Mutations in a nanobody designed against YdaS

The target was the DNA-binding transcriptional regulator YdaS (Cro superfamily) from Herbaspirillum.

Target sequence: MTLLQFLNSLSPESRARLAVHCETSFEYLRQIGYGNRPCSPKIAVCIERESGGIITRKSLFPNDWEKVWPELAVEELSSRSELG

Starting nanobody, numbered sequentially along the chain: QVQLVESGGGSVQAGGSLRLSCAASGTTSGINVLGWFRQAPGKEREGVAALLITYELTYYADSVKGRFTVSLDNAKNTVYLQMNSLKPEDTALYYCAARLYRVPGPLFSPRGWYWGQGTQVTVSA

The two are predicted to dock like this:
């Protein structure tokens, strides 16, 4: 699921709630989804939290997530080692 | 602390239907995702369906999309999984699960959930 698909699935009330919780406008979130505006780490964490993890901060930072959240690389290794 | 109790499991022939129930009790504040996982013998536990409570959105694994429906009765604090067109591949132990708002991570991450005890679903050919 893309960020735009998630945003478009929201009711008008839910769109306002998401914008308030992420301390931004819904239109700014939509522009992030189009690729027209940058996503900050704060907004990325908020989107992940509010979407229940269907939209991840790694998906919003595909090239830079490890530089911003190095602990996520460690968590992936721990999860993989449990499969052994 | 939340307690989750599943019911409604059983045996059914392929093409049949079952409805699982999950009663939530105890402290439910801060739960933002309710869902269902399943584990077949010799396989890892996998996500099946989830309901994002605040935004009333549902998510499904591709293998069950169009056949399974998750729903919530807020008055009863009960989550349901309606399973239609059941296949032998759906045979598994089905777990109700709950995740807190403050727990980050991918939706069907194997970590960060409160679990029920599980209810067995067996689908014969």
């Amino acid at each position: 699921m893309t960020l735009l698909q998630f945003l478009n699935s929201l009711s008008p009330e839910s769109r306002a709630r998401l914008a308030v919780h992420c301390e931004t406008s819904f239109e700014y979130l939509r522009q992030i989804g189009y690729g027209n505006r940058p996503c900050s780490p704060k907004i990325a964490v908020c989107i992940e939290r509010e979407s229940g993890g269907i939209i991840t901060r790694k998906s919003l930072f595909p090239n830079d997530w490890e530089k911003v959240w190095p602990e996520l690389a460690v968590e992936e290794l721990s999860s993989r080692s449990e499969l052994g | 602390q939340v307690q989750l109790v599943e019911s409604g499991g059983g045996s059914v022939q392929a093409g049949g239907s079952l409805r699982l129930s999950c009663a939530a009790s105890g402290t439910t504040s801060g739960i933002n995702v309710l869902g269902w996982f399943r584990q077949a013998p010799g396989k890892e536990r996998e996500g099946v369906a989830a309901l994002l409570i605040t935004y009333e959105l549902t998510y499904y694994a591709d293998s069950v999309k169009g056949r399974f429906t998750v729903s919530l009765d807020n008055a009863k604090n009960t989550v349901y999984l309606q399973m239609n067109s059941l296949k032998p591949e759906d045979t598994a132990l089905y777990y109700c699960a709950a995740r807190l708002y403050r727990v980050p991570g991918p939706l069907f991450s194997p970590r960060g959930w409160y679990w029920g005890q599980g209810t067995q679903v067996t689908v014969s050919a």

All structures and binding effects reported here, however plausible, are predictions and were not measured.

The first design combined Val33 to Phe, Tyr55 to Arg, Tyr101 to Lys and Arg111 to Ile, and showed greatly reduced predicted binding. It could not be placed reliably on the target. In the starting nanobody, Tyr55 in CDR2 had lain against target Leu10, Ser14, Arg17 and Leu18, while both it and Tyr101 in CDR3 hydrogen-bonded to target Glu50. Replacing these rings with flexible, charged chains may have removed two anchors, although no mutation could be blamed individually.

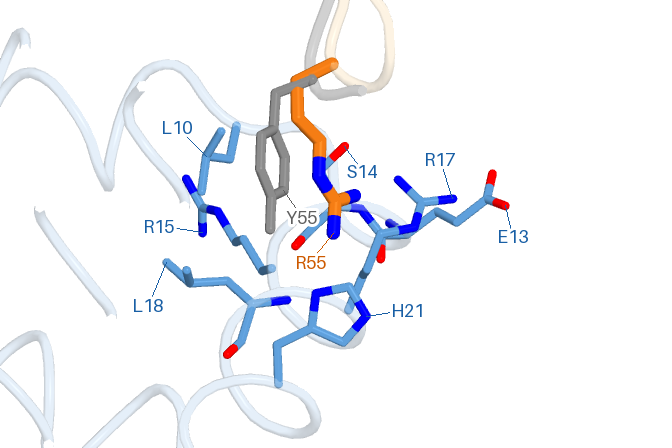
Tyr55 to Arg, overlaid on the parent's pose near target Leu10, Ser14, Arg17 and Leu18, with the old side chain gray, the new one orange and target residues blue. The close-ups each come from a single predicted structure, whose polar contacts are dashed; the discussion ignores those that don't recur across predictions.

Relative to the parent, still the starting nanobody, Tyr101 to Trp was predicted to bind worse. Tyrosine had both touched and hydrogen-bonded to target Arg49 and Glu50, whereas tryptophan only rested against Arg49. The site appeared to need more than an aromatic surface.

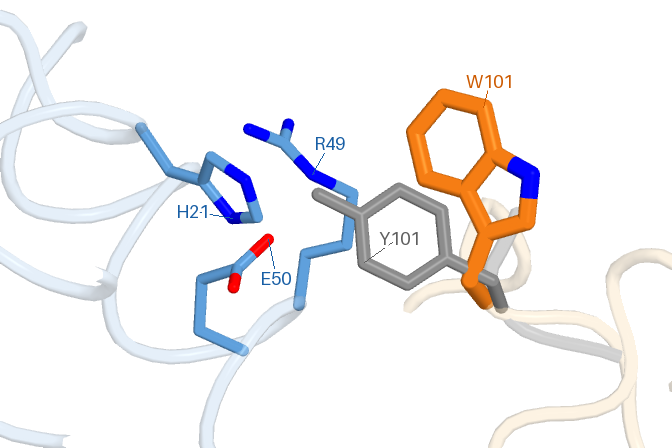
Tyr101 to Trp beside target His21, Arg49 and Glu50.

Given Leu52 to Asn in CDR2, the next design was expected to surpass the parent, and it became the new parent. Leucine had simply leaned on target Ser51, but asparagine hydrogen-bonded to the backbone of Glu50 and Ser51. Binder Tyr59 also gained a bond to that Ser51 backbone, while Arg99 and Gly105 lost theirs to the target. A small amide probably suited the exposed backbone better than a hydrocarbon did.

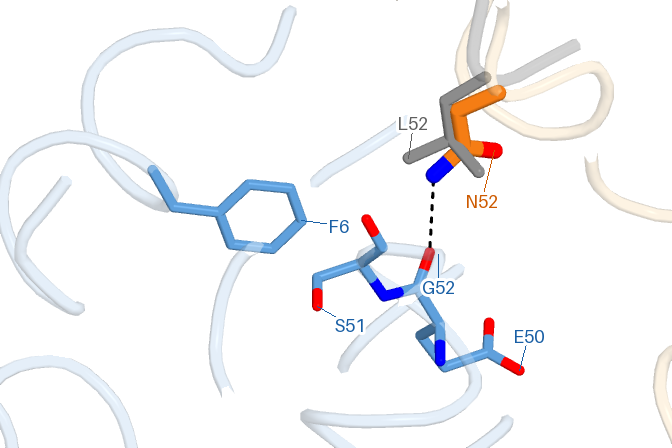
Leu52 to Asn beside target Glu50, Ser51 and Gly52.

A design with Tyr59 to Trp, Tyr101 to Trp and Arg111 to Lys was built from this parent and was predicted to be much the weaker binder. No dependable model of the complex emerged. Tyr59 had bonded to target Ser51 and touched Ile54, and Arg111 had formed a salt bridge with target Glu82. Tryptophan at 101, already unfavorable alone, was probably part of the cause.

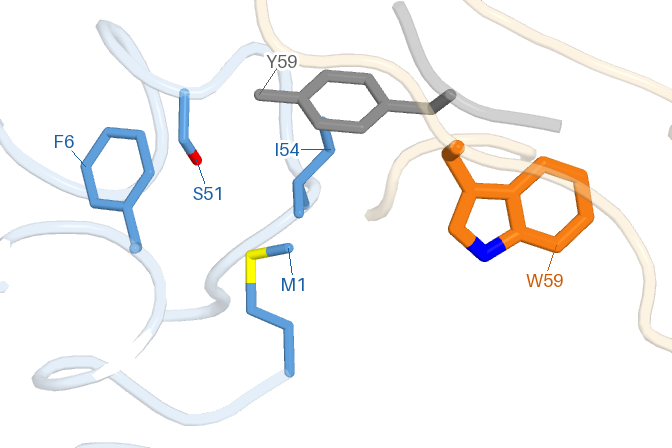
Tyr59 to Trp near target Met1, Phe6, Ser51 and Ile54.

The CDR2 design with Thr54 to Ile, Tyr55 to Leu, Leu57 to Val and Tyr59 to His showed reduced predicted binding. Ile54 kept the backbone bond to target Arg17, and Val57 met target Leu10 instead of Phe6. Leu55, however, no longer reached target Arg17, Leu18 or Glu50, and His59 lost the bond to Ser51. Losing both tyrosine hydroxyls was a plausible explanation.

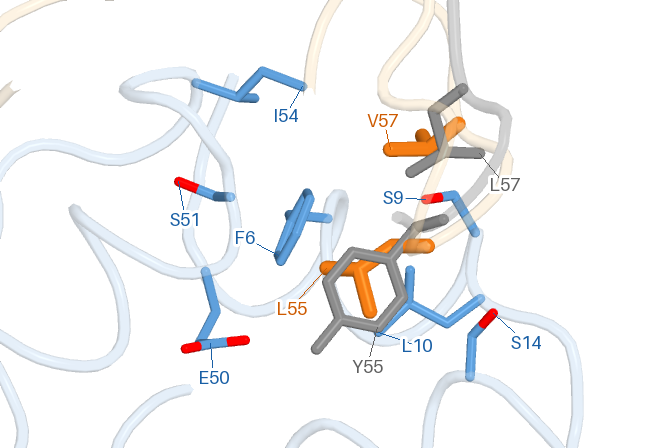
Tyr55 to Leu and Leu57 to Val near target Phe6, Leu10, Ser14 and Glu50.

Relative to the parent, the combination of Asn32 to Gln, Arg102 to Gly, Pro104 to Leu and Phe108 to Trp was predicted to bind better, and it was carried forward. In CDR1, the longer Gln32 bonded to the backbone of target Glu50 as well as Arg49. In CDR3, Leu104 covered target Val45, Glu48 and Arg49, where proline had met only Arg49. Gly102 hardly reached the target, and Trp108 made no lasting contact. The added bond and wider packing offered likely reasons, but neither was isolated.

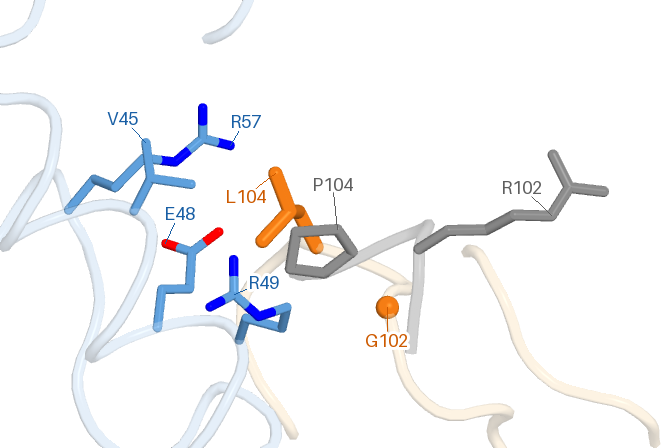
Pro104 to Leu and Arg102 to Gly near target Val45, Glu48 and Arg49.

Given Leu57 to His, Tyr101 to Val and Leu104 to Trp, the next design was expected to fall far short of the parent. His57 and Trp104 each added a hydrogen bond, to target Ser9 and the Val45 backbone respectively. Val101, however, lost all of the tyrosine's contacts with target His21, Arg49 and Glu50, which may have outweighed those gains.

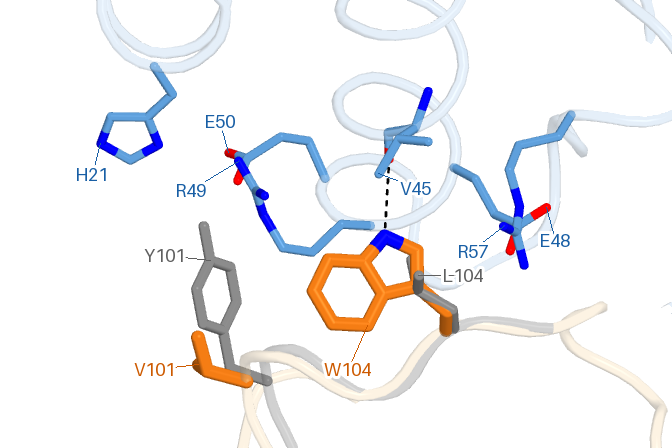
Leu104 to Trp and Tyr101 to Val near target His21, Val45, Arg49 and Glu50.

The Gly105 to Ser design, built from the same parent, was predicted to be neither appreciably stronger nor weaker and was not retained. This CDR3 residue bonded to target Glu48 through its backbone, which serine did equally well.

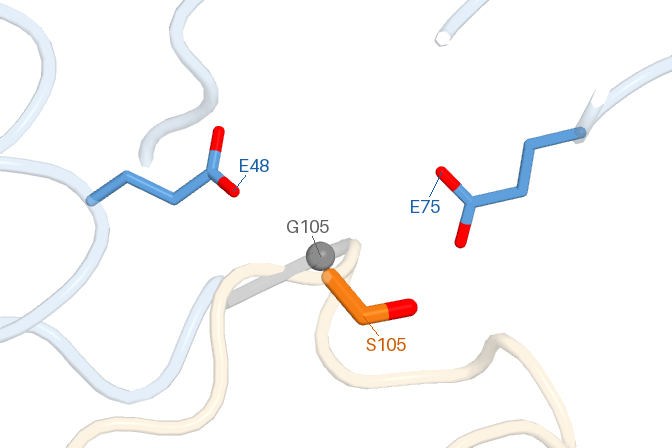
Gly105 to Ser near target Glu48 and Glu75.

The Gly105 to Leu design showed essentially unchanged predicted binding, and the parent stood. The backbone bond to target Glu48 persisted and the side chain found no partner, suggesting that this position worked through its main chain.

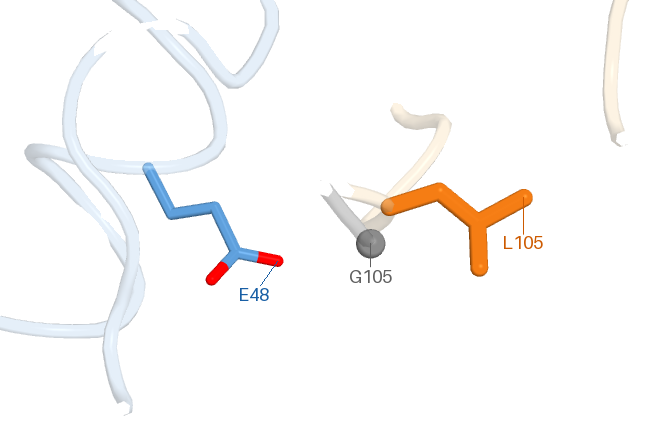
Gly105 to Leu beside target Glu48.

Relative to the parent, Tyr55 to Arg with Tyr59 to Ser and Gly105 to Tyr was predicted to bind far worse. Its position on the target was uncertain, so new contacts could not be read. Both tyrosines that had hydrogen-bonded to target Glu50 and Ser51 from CDR2 were gone, and arginine may have been ill suited beside the target's leucines and Arg17.

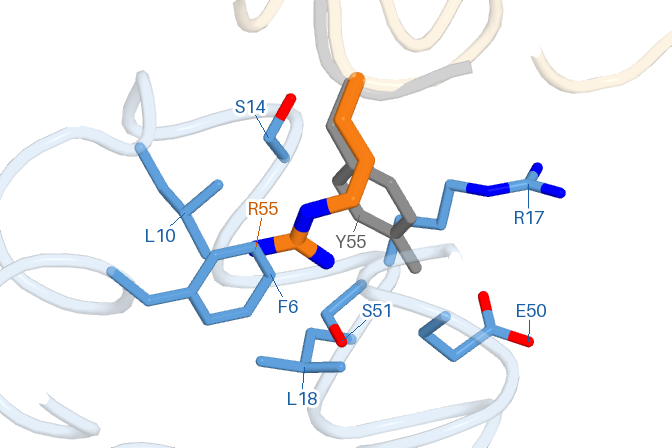
Tyr55 to Arg, overlaid on the parent's pose near target Leu10, Arg17, Leu18 and Glu50.

Given Leu57 to Tyr, the design was expected to fall short of the parent. Leucine had fitted against target Phe6, Ser9 and Leu10. Tyrosine exchanged Leu10 for Met1, and binder Tyr101 lost its bond to target His21. The largely nonpolar patch seemed to suit leucine's shape better.

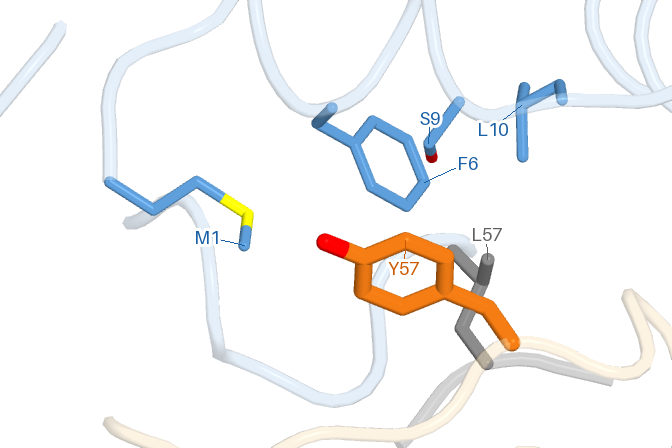
Leu57 to Tyr near target Met1, Phe6, Ser9 and Leu10.

A design with Asn52 to Gln, Tyr55 to Met, Tyr101 to Trp and Arg111 to Leu was built next and was predicted to be a far weaker binder. Gln52 still bonded to the backbone of target Glu50, but Met55 and Trp101 both lost contact with that glutamate. Leu111 gave up hydrogen bonds to target Glu75 and Ser78. Weakened polar recognition, particularly around Glu50, probably contributed.

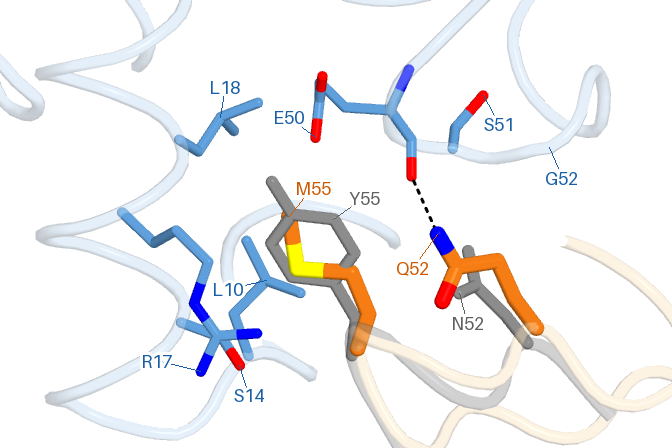
Tyr55 to Met and Asn52 to Gln near target Leu10, Ser14, Leu18 and Glu50.

The Tyr55 to Phe design showed greatly reduced predicted binding. With only a hydroxyl removed, the ring lost its hydrogen bond to target Glu50 and its contacts with Arg17 and Leu18, touching Phe6 instead. This suggested that the hydroxyl both supplied a bond and held the ring in place.

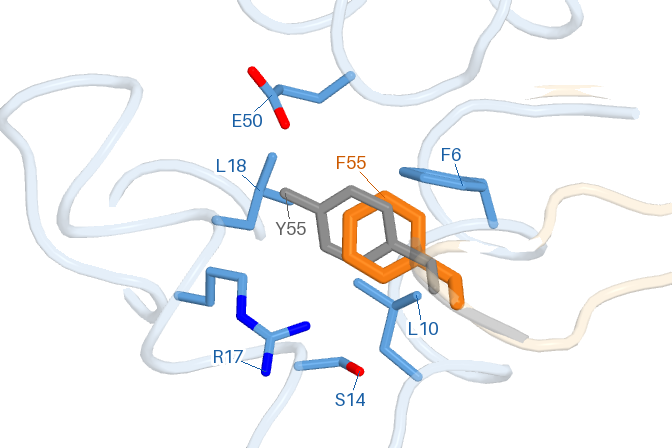
Tyr55 to Phe among target Phe6, Leu10, Arg17, Leu18 and Glu50.

Relative to the parent, Val33 to Ile with Thr54 to Leu and Trp113 to Gln was expected to bind better, and this design became the parent. Ile33 in CDR1 settled against target Gly52, which valine had only grazed. Leu54 kept contact with target Arg17 and added a backbone hydrogen bond to it, while position 113 had no stable contact before or after. Somewhat larger aliphatic side chains may have filled gaps, though their separate effects were unknown.

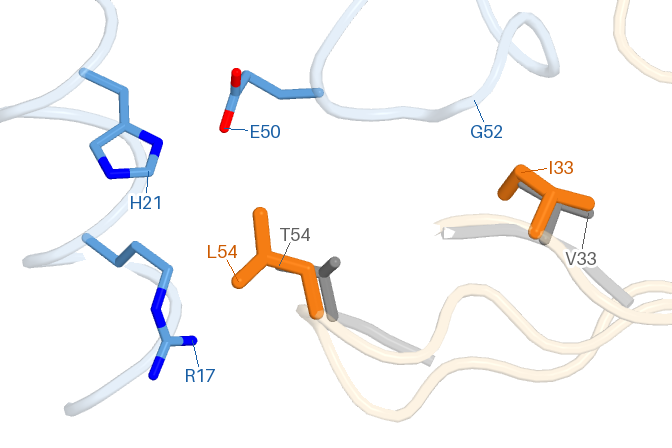
Thr54 to Leu and Val33 to Ile near target Arg17, His21 and Gly52.

Given Gln32 to Asn, Tyr101 to Gly, Gly105 to Leu and Pro106 to Ala, the next design was expected to fall far short of the parent. Asn32 lost the bonds to the backbone of target Arg49 and Glu50, and Gly101 made no lasting contact. Leu105 lost the bond to target Glu48, and Ala106 only brushed Thr56. Since leucine at 105 had been tolerated alone, the other mutations were the likelier causes.

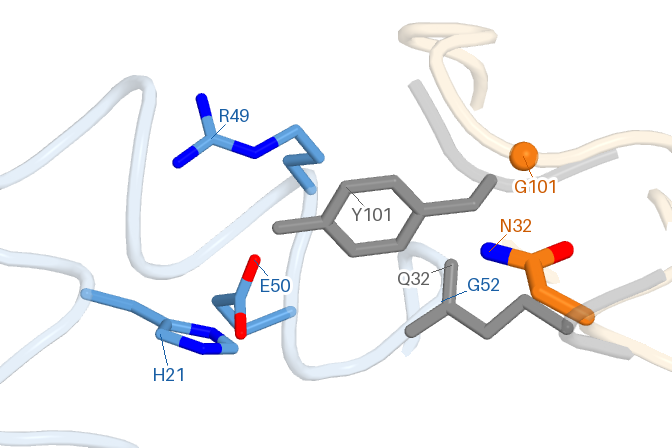
Tyr101 to Gly and Gln32 to Asn near target His21, Arg49 and Glu50.

The design with Gln32 to Glu, Pro106 to Ser and Leu107 to Tyr, built from the same parent, was predicted to be the weaker binder. Glu32 lost both bonds to the target backbone, perhaps because a carboxylate cannot donate to carbonyl oxygens. Ser106 loosened the contact with target Thr56, whereas Tyr107 preserved leucine's packing against Ile54 and its main-chain bond to Gly53.

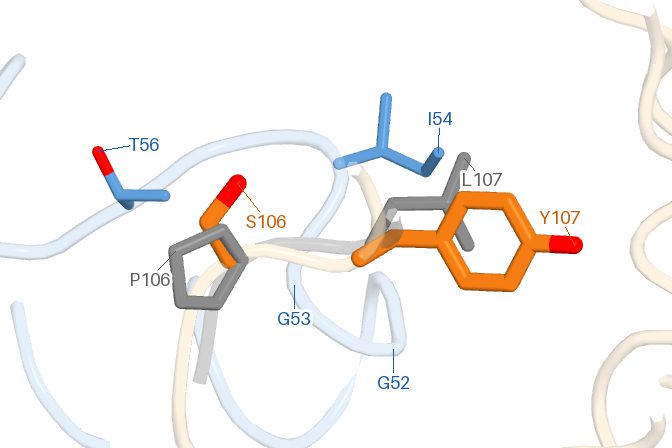
Leu107 to Tyr and Pro106 to Ser near target Gly53, Ile54 and Thr56.

The design with Arg99 to Lys, Tyr101 to Phe and Pro106 to Ala showed reduced predicted binding. Lys99 retained the bond to the backbone of target Gly52. Phe101 still lay against target Arg49 and Glu50 but bonded to neither, and Ala106 made little contact with Thr56. Either loss could have accounted for the decline.

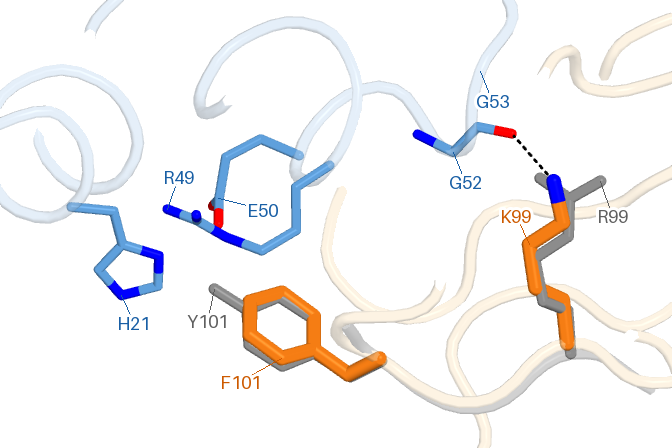
Tyr101 to Phe and Arg99 to Lys near target Arg49, Glu50 and Gly52.

The best design overall carried Asn32 to Gln, Val33 to Ile, Leu52 to Asn, Thr54 to Leu, Arg102 to Gly, Pro104 to Leu, Phe108 to Trp and Trp113 to Gln. Its interface was modelled with confidence, and it was predicted to bind far better than the starting nanobody.

Final sequence: QVQLVESGGGSVQAGGSLRLSCAASGTTSGIQILGWFRQAPGKEREGVAALNILYELTYYADSVKGRFTVSLDNAKNTVYLQMNSLKPEDTALYYCAARLYGVLGPLWSPRGQYWGQGTQVTVSA

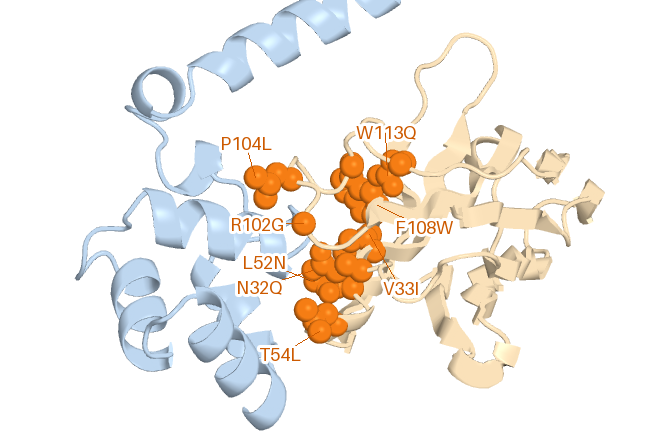
The final complex, with the target pale blue, the binder pale orange and side chains that differ from the start as orange spheres.

The predictions favored a binder that surrounded target Glu50 and satisfied the backbone from Arg49 to Gly53. Binder Tyr55 and Tyr101 were central, each supplying a ring for packing and a hydroxyl for hydrogen bonding. Neutral amides at 32 and 52, together with Tyr59, Arg99 and the main chain of 107, engaged the target backbone. Around this polar center, the favored design had isoleucine at 33, leucines at 54, 57 and 104, and proline at 106 against target Thr56, although several of these were tested only in combination. Position 105 tolerated serine or leucine without gain. The predictions argued against replacing Tyr55 or Tyr101, even with another aromatic residue, and against tyrosine at 57. Less certainly, they also disfavored an acid at 32 and the loss of Tyr59 or Pro106.